# Fitting a helical minibinder to a DUF3870 protein

How can a helix grip a surface that mixes oily strands, charged side chains and loops with exposed backbone? It has to cover nonpolar groups without leaving polar ones stripped of partners. Here the surface belongs to a DUF3870 domain-containing protein from Bacillota, and the binder has 72 residues. All structures and binding outcomes are computed predictions, not measurements.

Target sequence: MSGYGSSTVFVTGVAKPGKDDPIASIYQVFFVSMVVDARTDQIVDAACNTASPMTEGFIRSLLIGHNLAAGVGEMTDAIRRRFFGLVQKALIVALKDAHNKYMMVKKQQLHLGG

Starting binder: SMTKEQEFKVAAMKTILYILRDLIKESKGDKKFYKNYKKFFKASKAHLRAYVRKQLSKEEAEAIIADLPSPN

The two are predicted to dock like this:
């Protein structure tokens, strides 16, 4: 990841289908990957496992610039208002998973580095 | 050599394969999920192969492809 600053980290969030979830009938696993600047907690890049580059670009535009450590409420609100795609709920679940993973990494780094 | 966007996309797609492999192992007790995760693994691997073959030199692409995990 030589083109991203040395303070950036890579995080992937996952949404798995639940047995009782109506979206589970399509049997998809949704992934959102992010490059996050660990100094500012800002998302600097994002990608997902969508077949459409246009859809991926739109999702990316909703995430870039947000503070991943501050929680996901602002991004979730934007997704609900502006992204009416089939994977809307999956994106929100994957985003929450990415936040949780990022917070675990930050906690571990703070513990190890003092 | 890859651009930062290409490096990110390759890393993201490889991560998907590793997560799906773990999901395949974890789903052995549920045939419906097991079959679906294997199907998604194959499709995700094919997508990654197509991406690198289109974006990179033949030697770089084949080196990446040779290192990709299998579903088993």
């Amino acid at each position: 990841m030589s083109g991203y600053g040395s303070s950036t980290v890579f995080v992937t969030g996952v949404a798995k289908p639940g047995k009782d979830d109506p979206i589970a009938s399509i049997y998809q696993v949704f992934f959102v990957s992010m490059v996050v600047d660990a100094r500012t907690d800002q998302i600097v890049d994002a990608a997902c496992n969508t077949a459409s580059p246009m859809t991926e670009g739109f999702i990316r535009s909703l995430l870039i610039g947000h503070n991943l450590a501050a929680g996901v409420g602002e991004m979730t609100d934007a997704i609900r208002r502006r992204f009416f795609g089939l994977v809307q709920k999956a994106l929100i679940v994957a985003l929450k998973d990415a936040h949780n993973k990022y917070m675990m990494v930050k906690k571990q780094q703070l513990h190890l580095g003092g | 050599s890859m651009t930062k966007e290409q490096e990110f996309k390759v890393a993201a797609m490889k991560t998907i394969l590793y997560i799906l492999r773990d999901l395949i192992k974890e789903s052995k007790g549920d045939k419906k999920f097991y079959k679906n995760y294997k199907k998604f693994f194959k499709a995700s691997k094919a997508h990654l192969r197509a991406y690198v073959r289109k974006q990179l030199s033949k030697e770089e692409a084949e080196a990446i492809i040779a290192d990709l995990p299998s579903p088993n």

Each trial swaps binder residues in the best design so far and is compared with it.

## Trial 1: A11->W and F33->L

Q: A11, in the binder's first helix, grazes target F10, while F33, in the second, rests on target P17 and K19. What happens with tryptophan and leucine, respectively?

A: The model finds binding far less likely, so neither is kept. It gives no reliable pose, and the two effects cannot be separated.

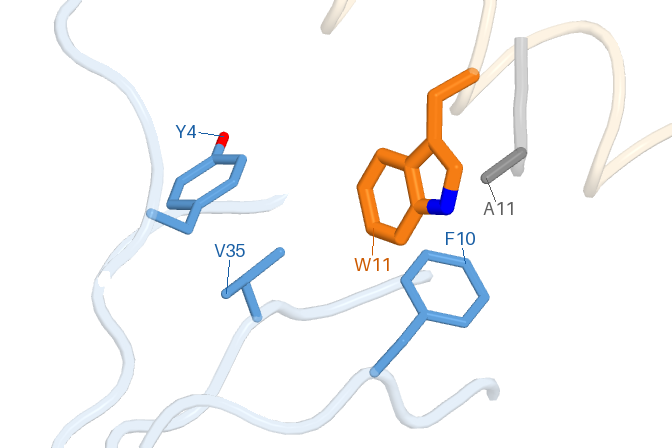
A11->W near target Y4, F10 and V35, with the old side chain gray, the new one orange and target residues blue. Dashes in these pictures mark polar contacts in a single prediction; the text counts only contacts that most of the models share.

## Trial 2: F33->V

Q: Can valine alone take over F33's place against target loop residues P17 and K19?

A: This variant is far less likely to bind, by the model, and F33 stays. No dependable pose emerges; valine may be too short to reach the loop.

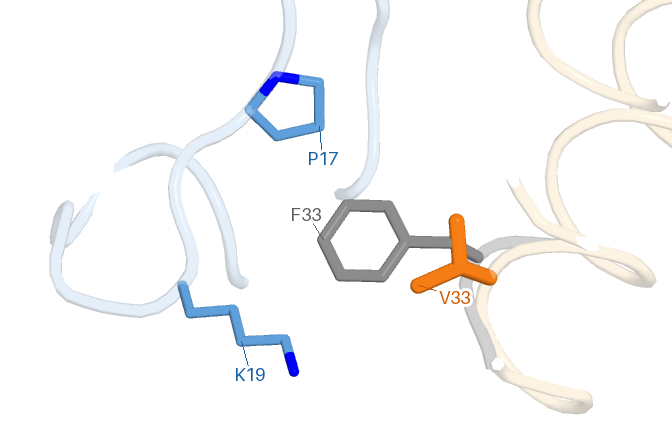
F33->V laid onto the earlier pose, beside target P17 and K19.

## Trial 3: L20->F

Q: First-helix L20 lies against target V29 and F31. How does phenylalanine fare there?

A: Predicted binding becomes much less likely, so leucine remains. The pose is uncertain, but a rigid ring may crowd this spot.

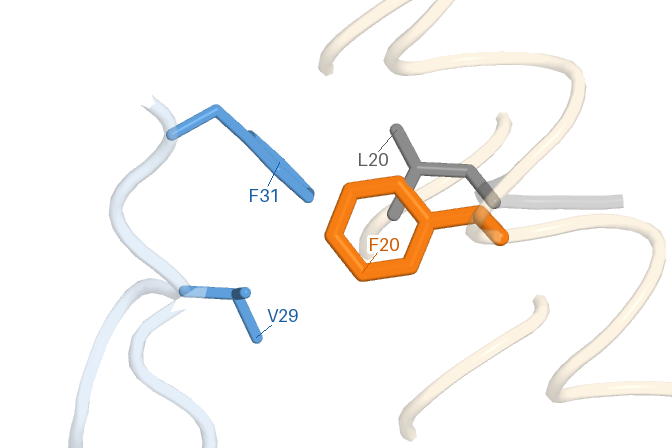
L20->F with target V29 and F31.

## Trial 4: F33->M

Q: What if flexible methionine replaces F33 against target P17 and K19?

A: The model rates it far less likely to bind and cannot settle its position. F33 is retained; perhaps the target's proline pairs best with a flat ring.

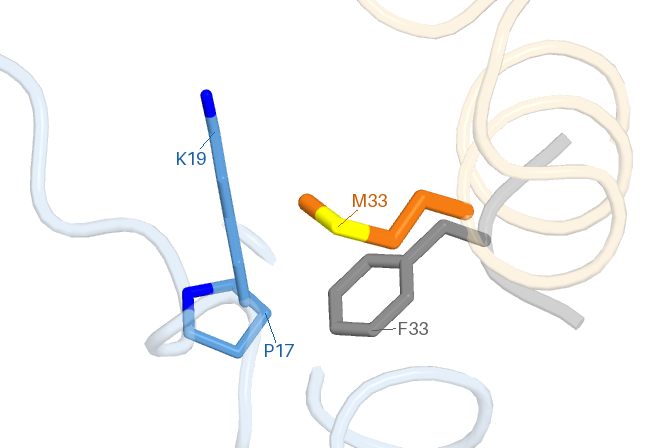
F33->M with target P17 and K19.

## Trial 5: F8->K

Q: First-helix F8 nestles among target residues including Y4, F10, M34, V35 and A47. What does lysine do?

A: Binding is far less likely in the prediction, and F8 stays. No clear pose results, plausibly because burying a charge in this largely nonpolar pocket is costly.

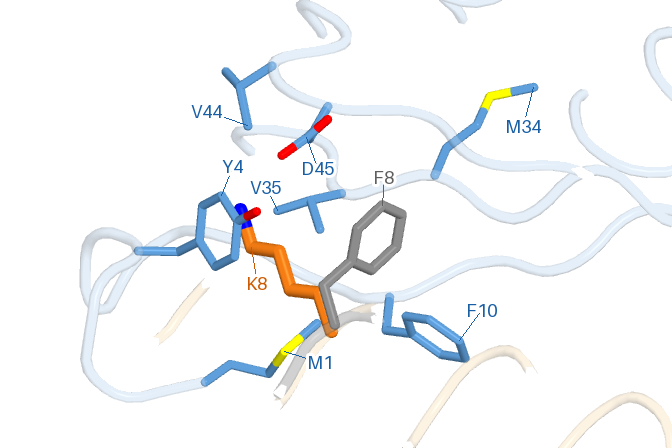
F8->K laid onto the earlier pose, among target Y4, F10, M34 and V35.

## Trial 6: I19->Y

Q: First-helix I19 touches target strand residues V14 and F31. Does tyrosine suit them?

A: By the model, it is much less likely to bind, so isoleucine stays. With the pose unresolved, excess bulk or a buried hydroxyl is only a guess.

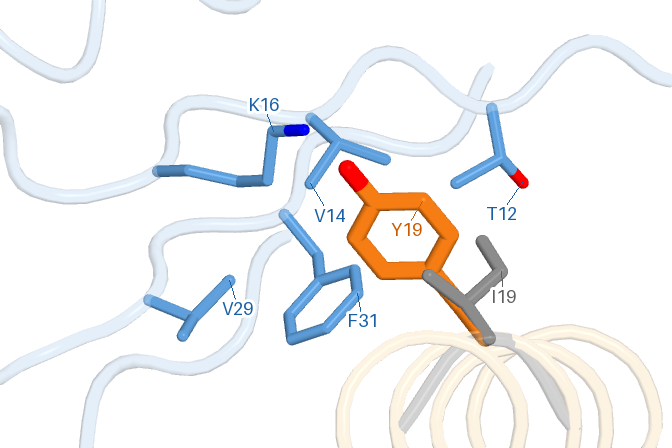
I19->Y laid onto the earlier pose, near target T12, V14 and F31.

## Trial 7: E7->F

Q: First-helix E7 hydrogen-bonds to the backbone of target M1 and S2. What follows a swap to phenylalanine?

A: The computed chance of binding falls sharply, and E7 remains. No firm pose appears; phenylalanine's inability to form those bonds may be why.

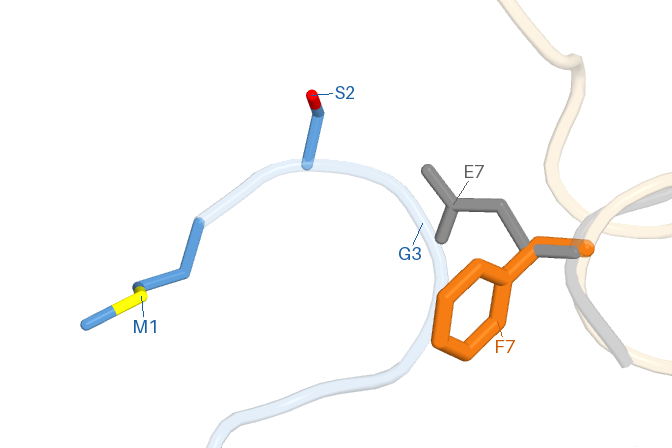
E7->F with target M1, S2 and G3.

## Trial 8: K32->W

Q: Second-helix K32 has no consistent contact with the target. Does tryptophan change anything?

A: The model makes binding far less likely, and the swap is dropped. There is no trustworthy pose, and the contacts do not explain the loss.

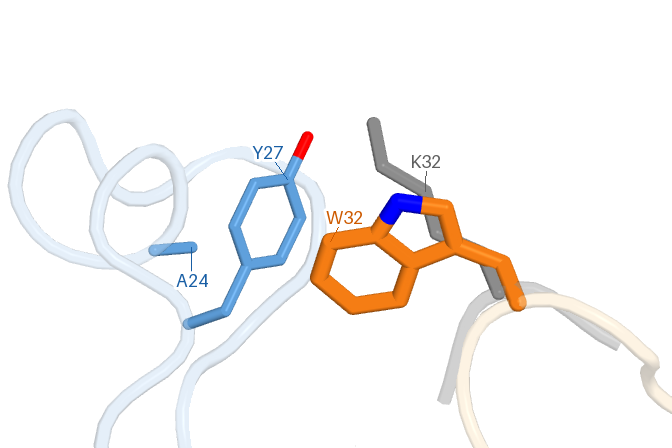
K32->W laid onto the earlier pose, near target A24 and Y27.

## Trial 9: F8->L and D30->R

Q: Binder F8 fills the pocket by target F10 and V35, and binder loop residue D30 forms a salt bridge with target K19. How do leucine and arginine compare?

A: Together they leave the design far less likely to bind, by the model, and both are discarded. The pose is undefined. An underfilled pocket, charge repulsion or both could be responsible.

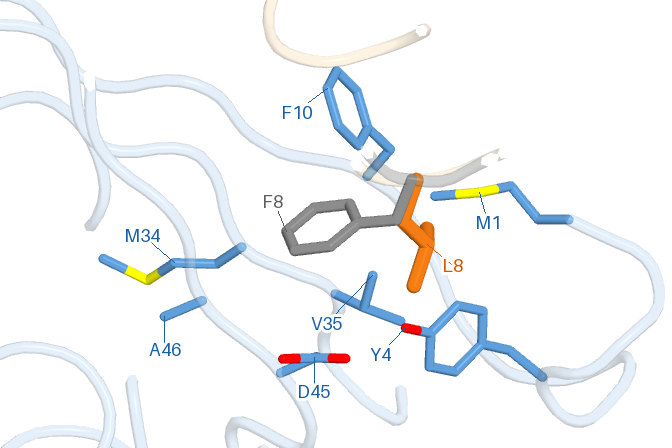
F8->L laid onto the earlier pose, among target Y4, F10, M34 and V35.

## Trial 10: A11->K and I19->M

Q: Binder A11 brushes target F10, and binder I19 meets target V14 and F31. What about lysine and methionine?

A: Modelled binding is much less likely, so the starting design stands. Without a credible pose or separate swaps, neither can be blamed individually.

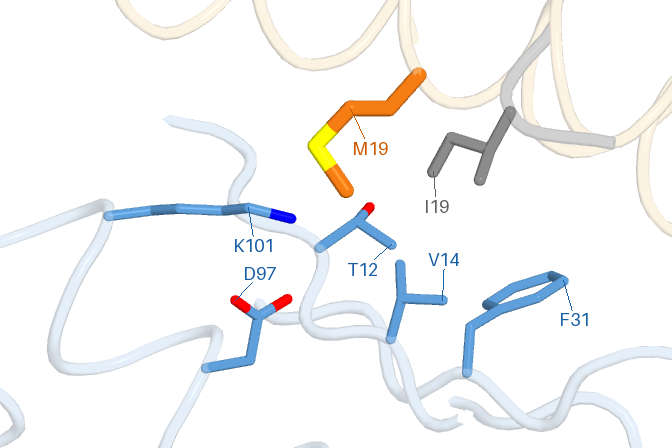
I19->M near target T12, V14 and F31.

## Trial 11: E5->W

Q: First-helix E5 only skims target Y4. What does tryptophan do here?

A: The design is far more likely to bind, by the model, and W5 is carried forward. Its ring lies against target D45, E56 and R60. It probably adds broad contact, while removing glutamate may ease repulsion from the two acidic residues.

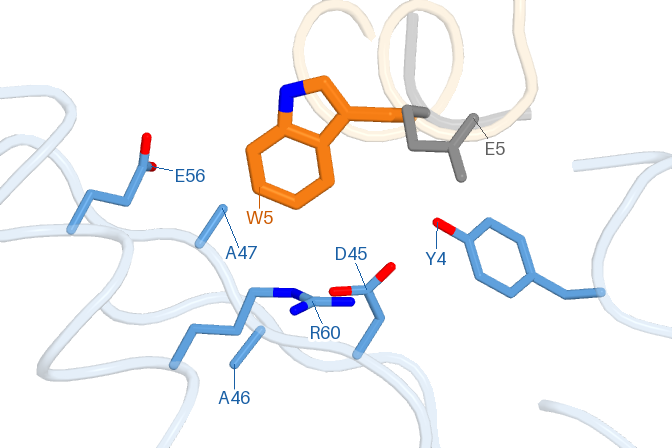
E5->W with target Y4, D45, E56 and R60.

## Trial 12: K9->M

Q: First-helix K9 leans on target E56 and forms a salt bridge with it. Can uncharged methionine substitute?

A: Binding becomes far less likely in the model, so K9 stays. No convincing pose remains, suggesting that the charge matters beyond side-chain length.

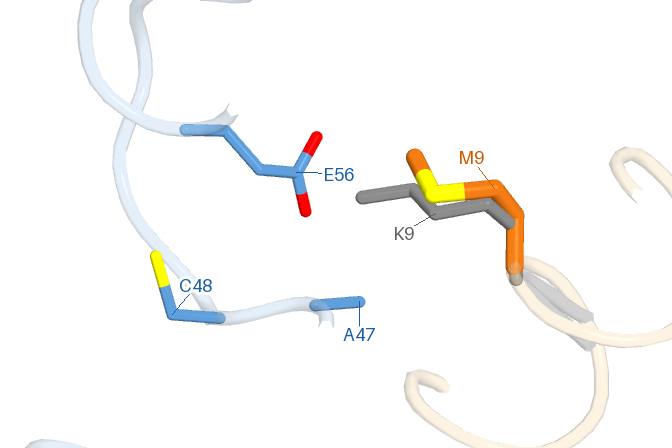
K9->M laid onto the earlier pose, near target A47, C48 and E56.

## Trial 13: A11->Q

Q: Binder A11 now lightly touches target M1 and F10. How does the longer glutamine fare?

A: It is about as likely to bind, by the model, and alanine is retained. Glutamine settles against target F10, a contact that apparently adds little.

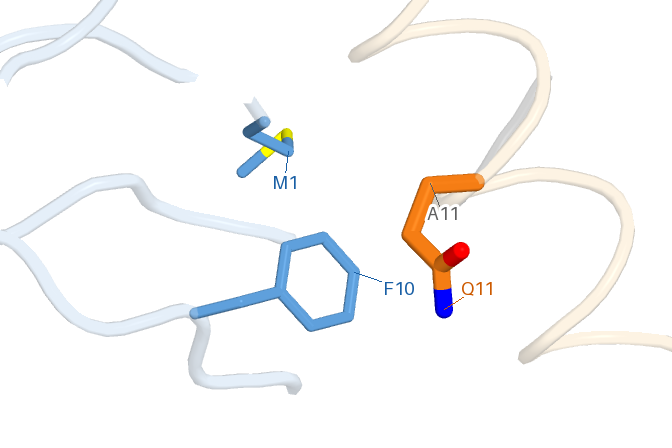
A11->Q with target M1 and F10.

## Trial 14: L20->M

Q: In the best design so far, L20 contacts target F31. What does methionine change?

A: The model judges binding more likely, and M20 joins W5. It reaches target V29 and F31. Binder F40 also gains target F31, while binder A12 loses target F10. A flexible chain may adapt where phenylalanine could not.

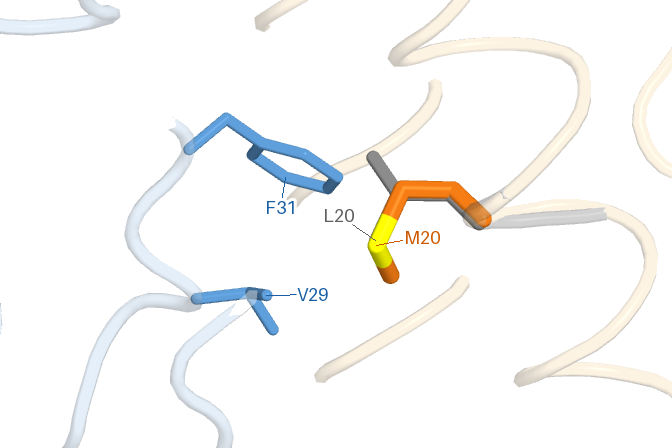
L20->M with target V29 and F31.

## Trial 15: I16->F and F40->N

Q: First-helix I16 touches target F31, and second-helix F40 covers target Q28, V29 and F31. What happens with phenylalanine and asparagine, respectively?

A: This pair is more likely to bind, by the model, and both are kept. Binder F16 spans target V14, V29 and F31. Binder N40 hydrogen-bonds to target Q28 and the backbone of Y27 and V29.

Elsewhere, binder N36 bonds to target A24's backbone and binder A12 gains target F10 and F31. Binder T15 loses target T12, and binder I19 and M20 lose target F31. Fuller strand coverage and loop hydrogen bonds may both help, though this trial cannot divide the credit.

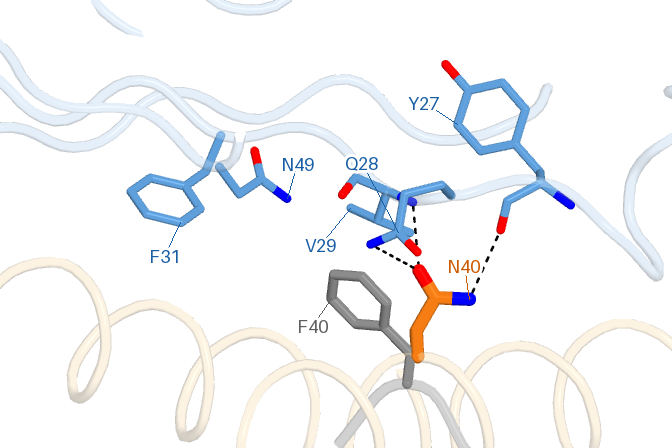
F40->N with target Y27, Q28, V29 and F31.

## Trial 16: N40->L

Q: Binder N40 hydrogen-bonds along target Y27, Q28 and V29. Does similarly sized, nonpolar leucine serve as well?

A: Leucine makes predicted binding less likely, so N40 stays. It touches target Q28 and V29, but the hydrogen bonds vanish, as does binder N36's bond to target A24. This loop seems to prefer a polar partner.

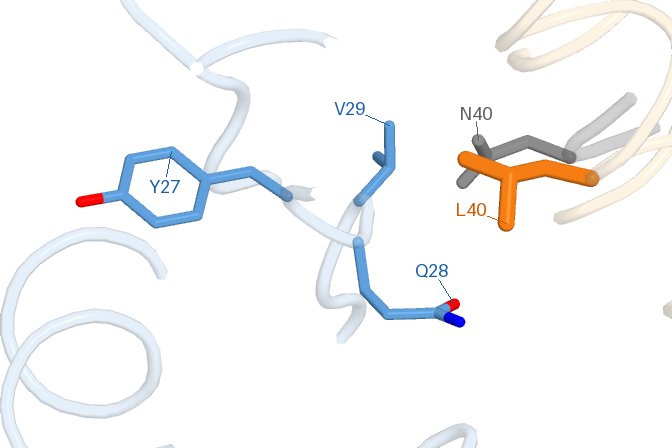
N40->L with target Y27, Q28 and V29.

## Trial 17: F33->Y

Q: Binder F33 now sits against target P17, K19 and A24. What does adding a hydroxyl do?

A: The modelled likelihood of binding hardly moves, and F33 remains. Tyrosine keeps contact with target P17 and A24 and hydrogen-bonds to the backbone of target G18, D20 and D21. Those bonds may merely repay the cost of displacing water.

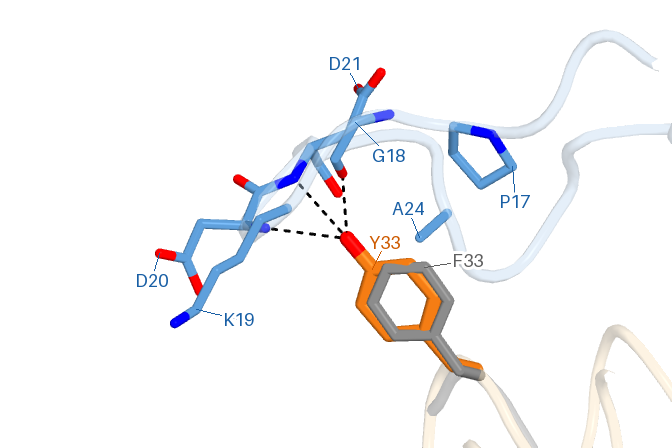
F33->Y with target P17, G18, K19, D20, D21 and A24.

## The resulting design

The best design overall carries E5->W, I16->F, L20->M and F40->N. By the model, it is far more likely to bind than the start, and its interface is predicted with confidence.

Final binder: SMTKWQEFKVAAMKTFLYIMRDLIKESKGDKKFYKNYKKNFKASKAHLRAYVRKQLSKEEAEAIIADLPSPN

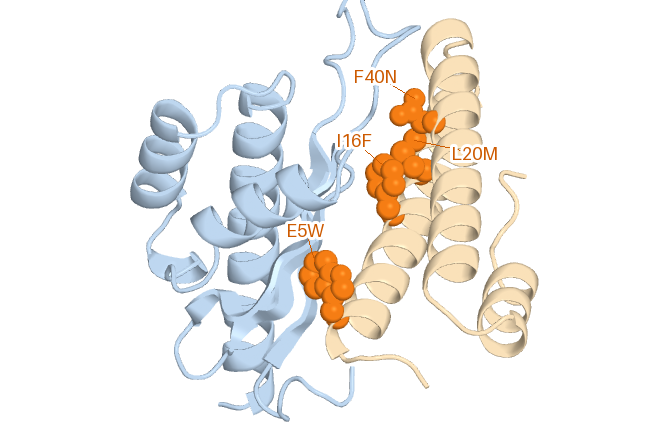
The final complex, with the target pale blue, the binder pale orange and side chains that differ from the start as orange spheres.

## What this target wants

The predictions favor a first helix with aromatic F8 in the pocket around target F10 and V35, and broad W5 against target D45, E56 and R60. Beside them, they favor positive K9 opposite target E56 and hydrogen-bonding E7 at the target's amino terminus. Farther along, binder F16, I19 and flexible M20 together cover the nonpolar patch of target V14, V29 and F31.

On the second helix, they favor an aromatic ring at position 33, phenylalanine or tyrosine, against target P17, and asparagine at 40 to pair with the target's loop backbone.

They disfavor lysine at binder position 8, phenylalanine at 7 or 20, tyrosine at 19, tryptophan at 32, leucine at 40, and losing either the charge at 9 or the ring at 33.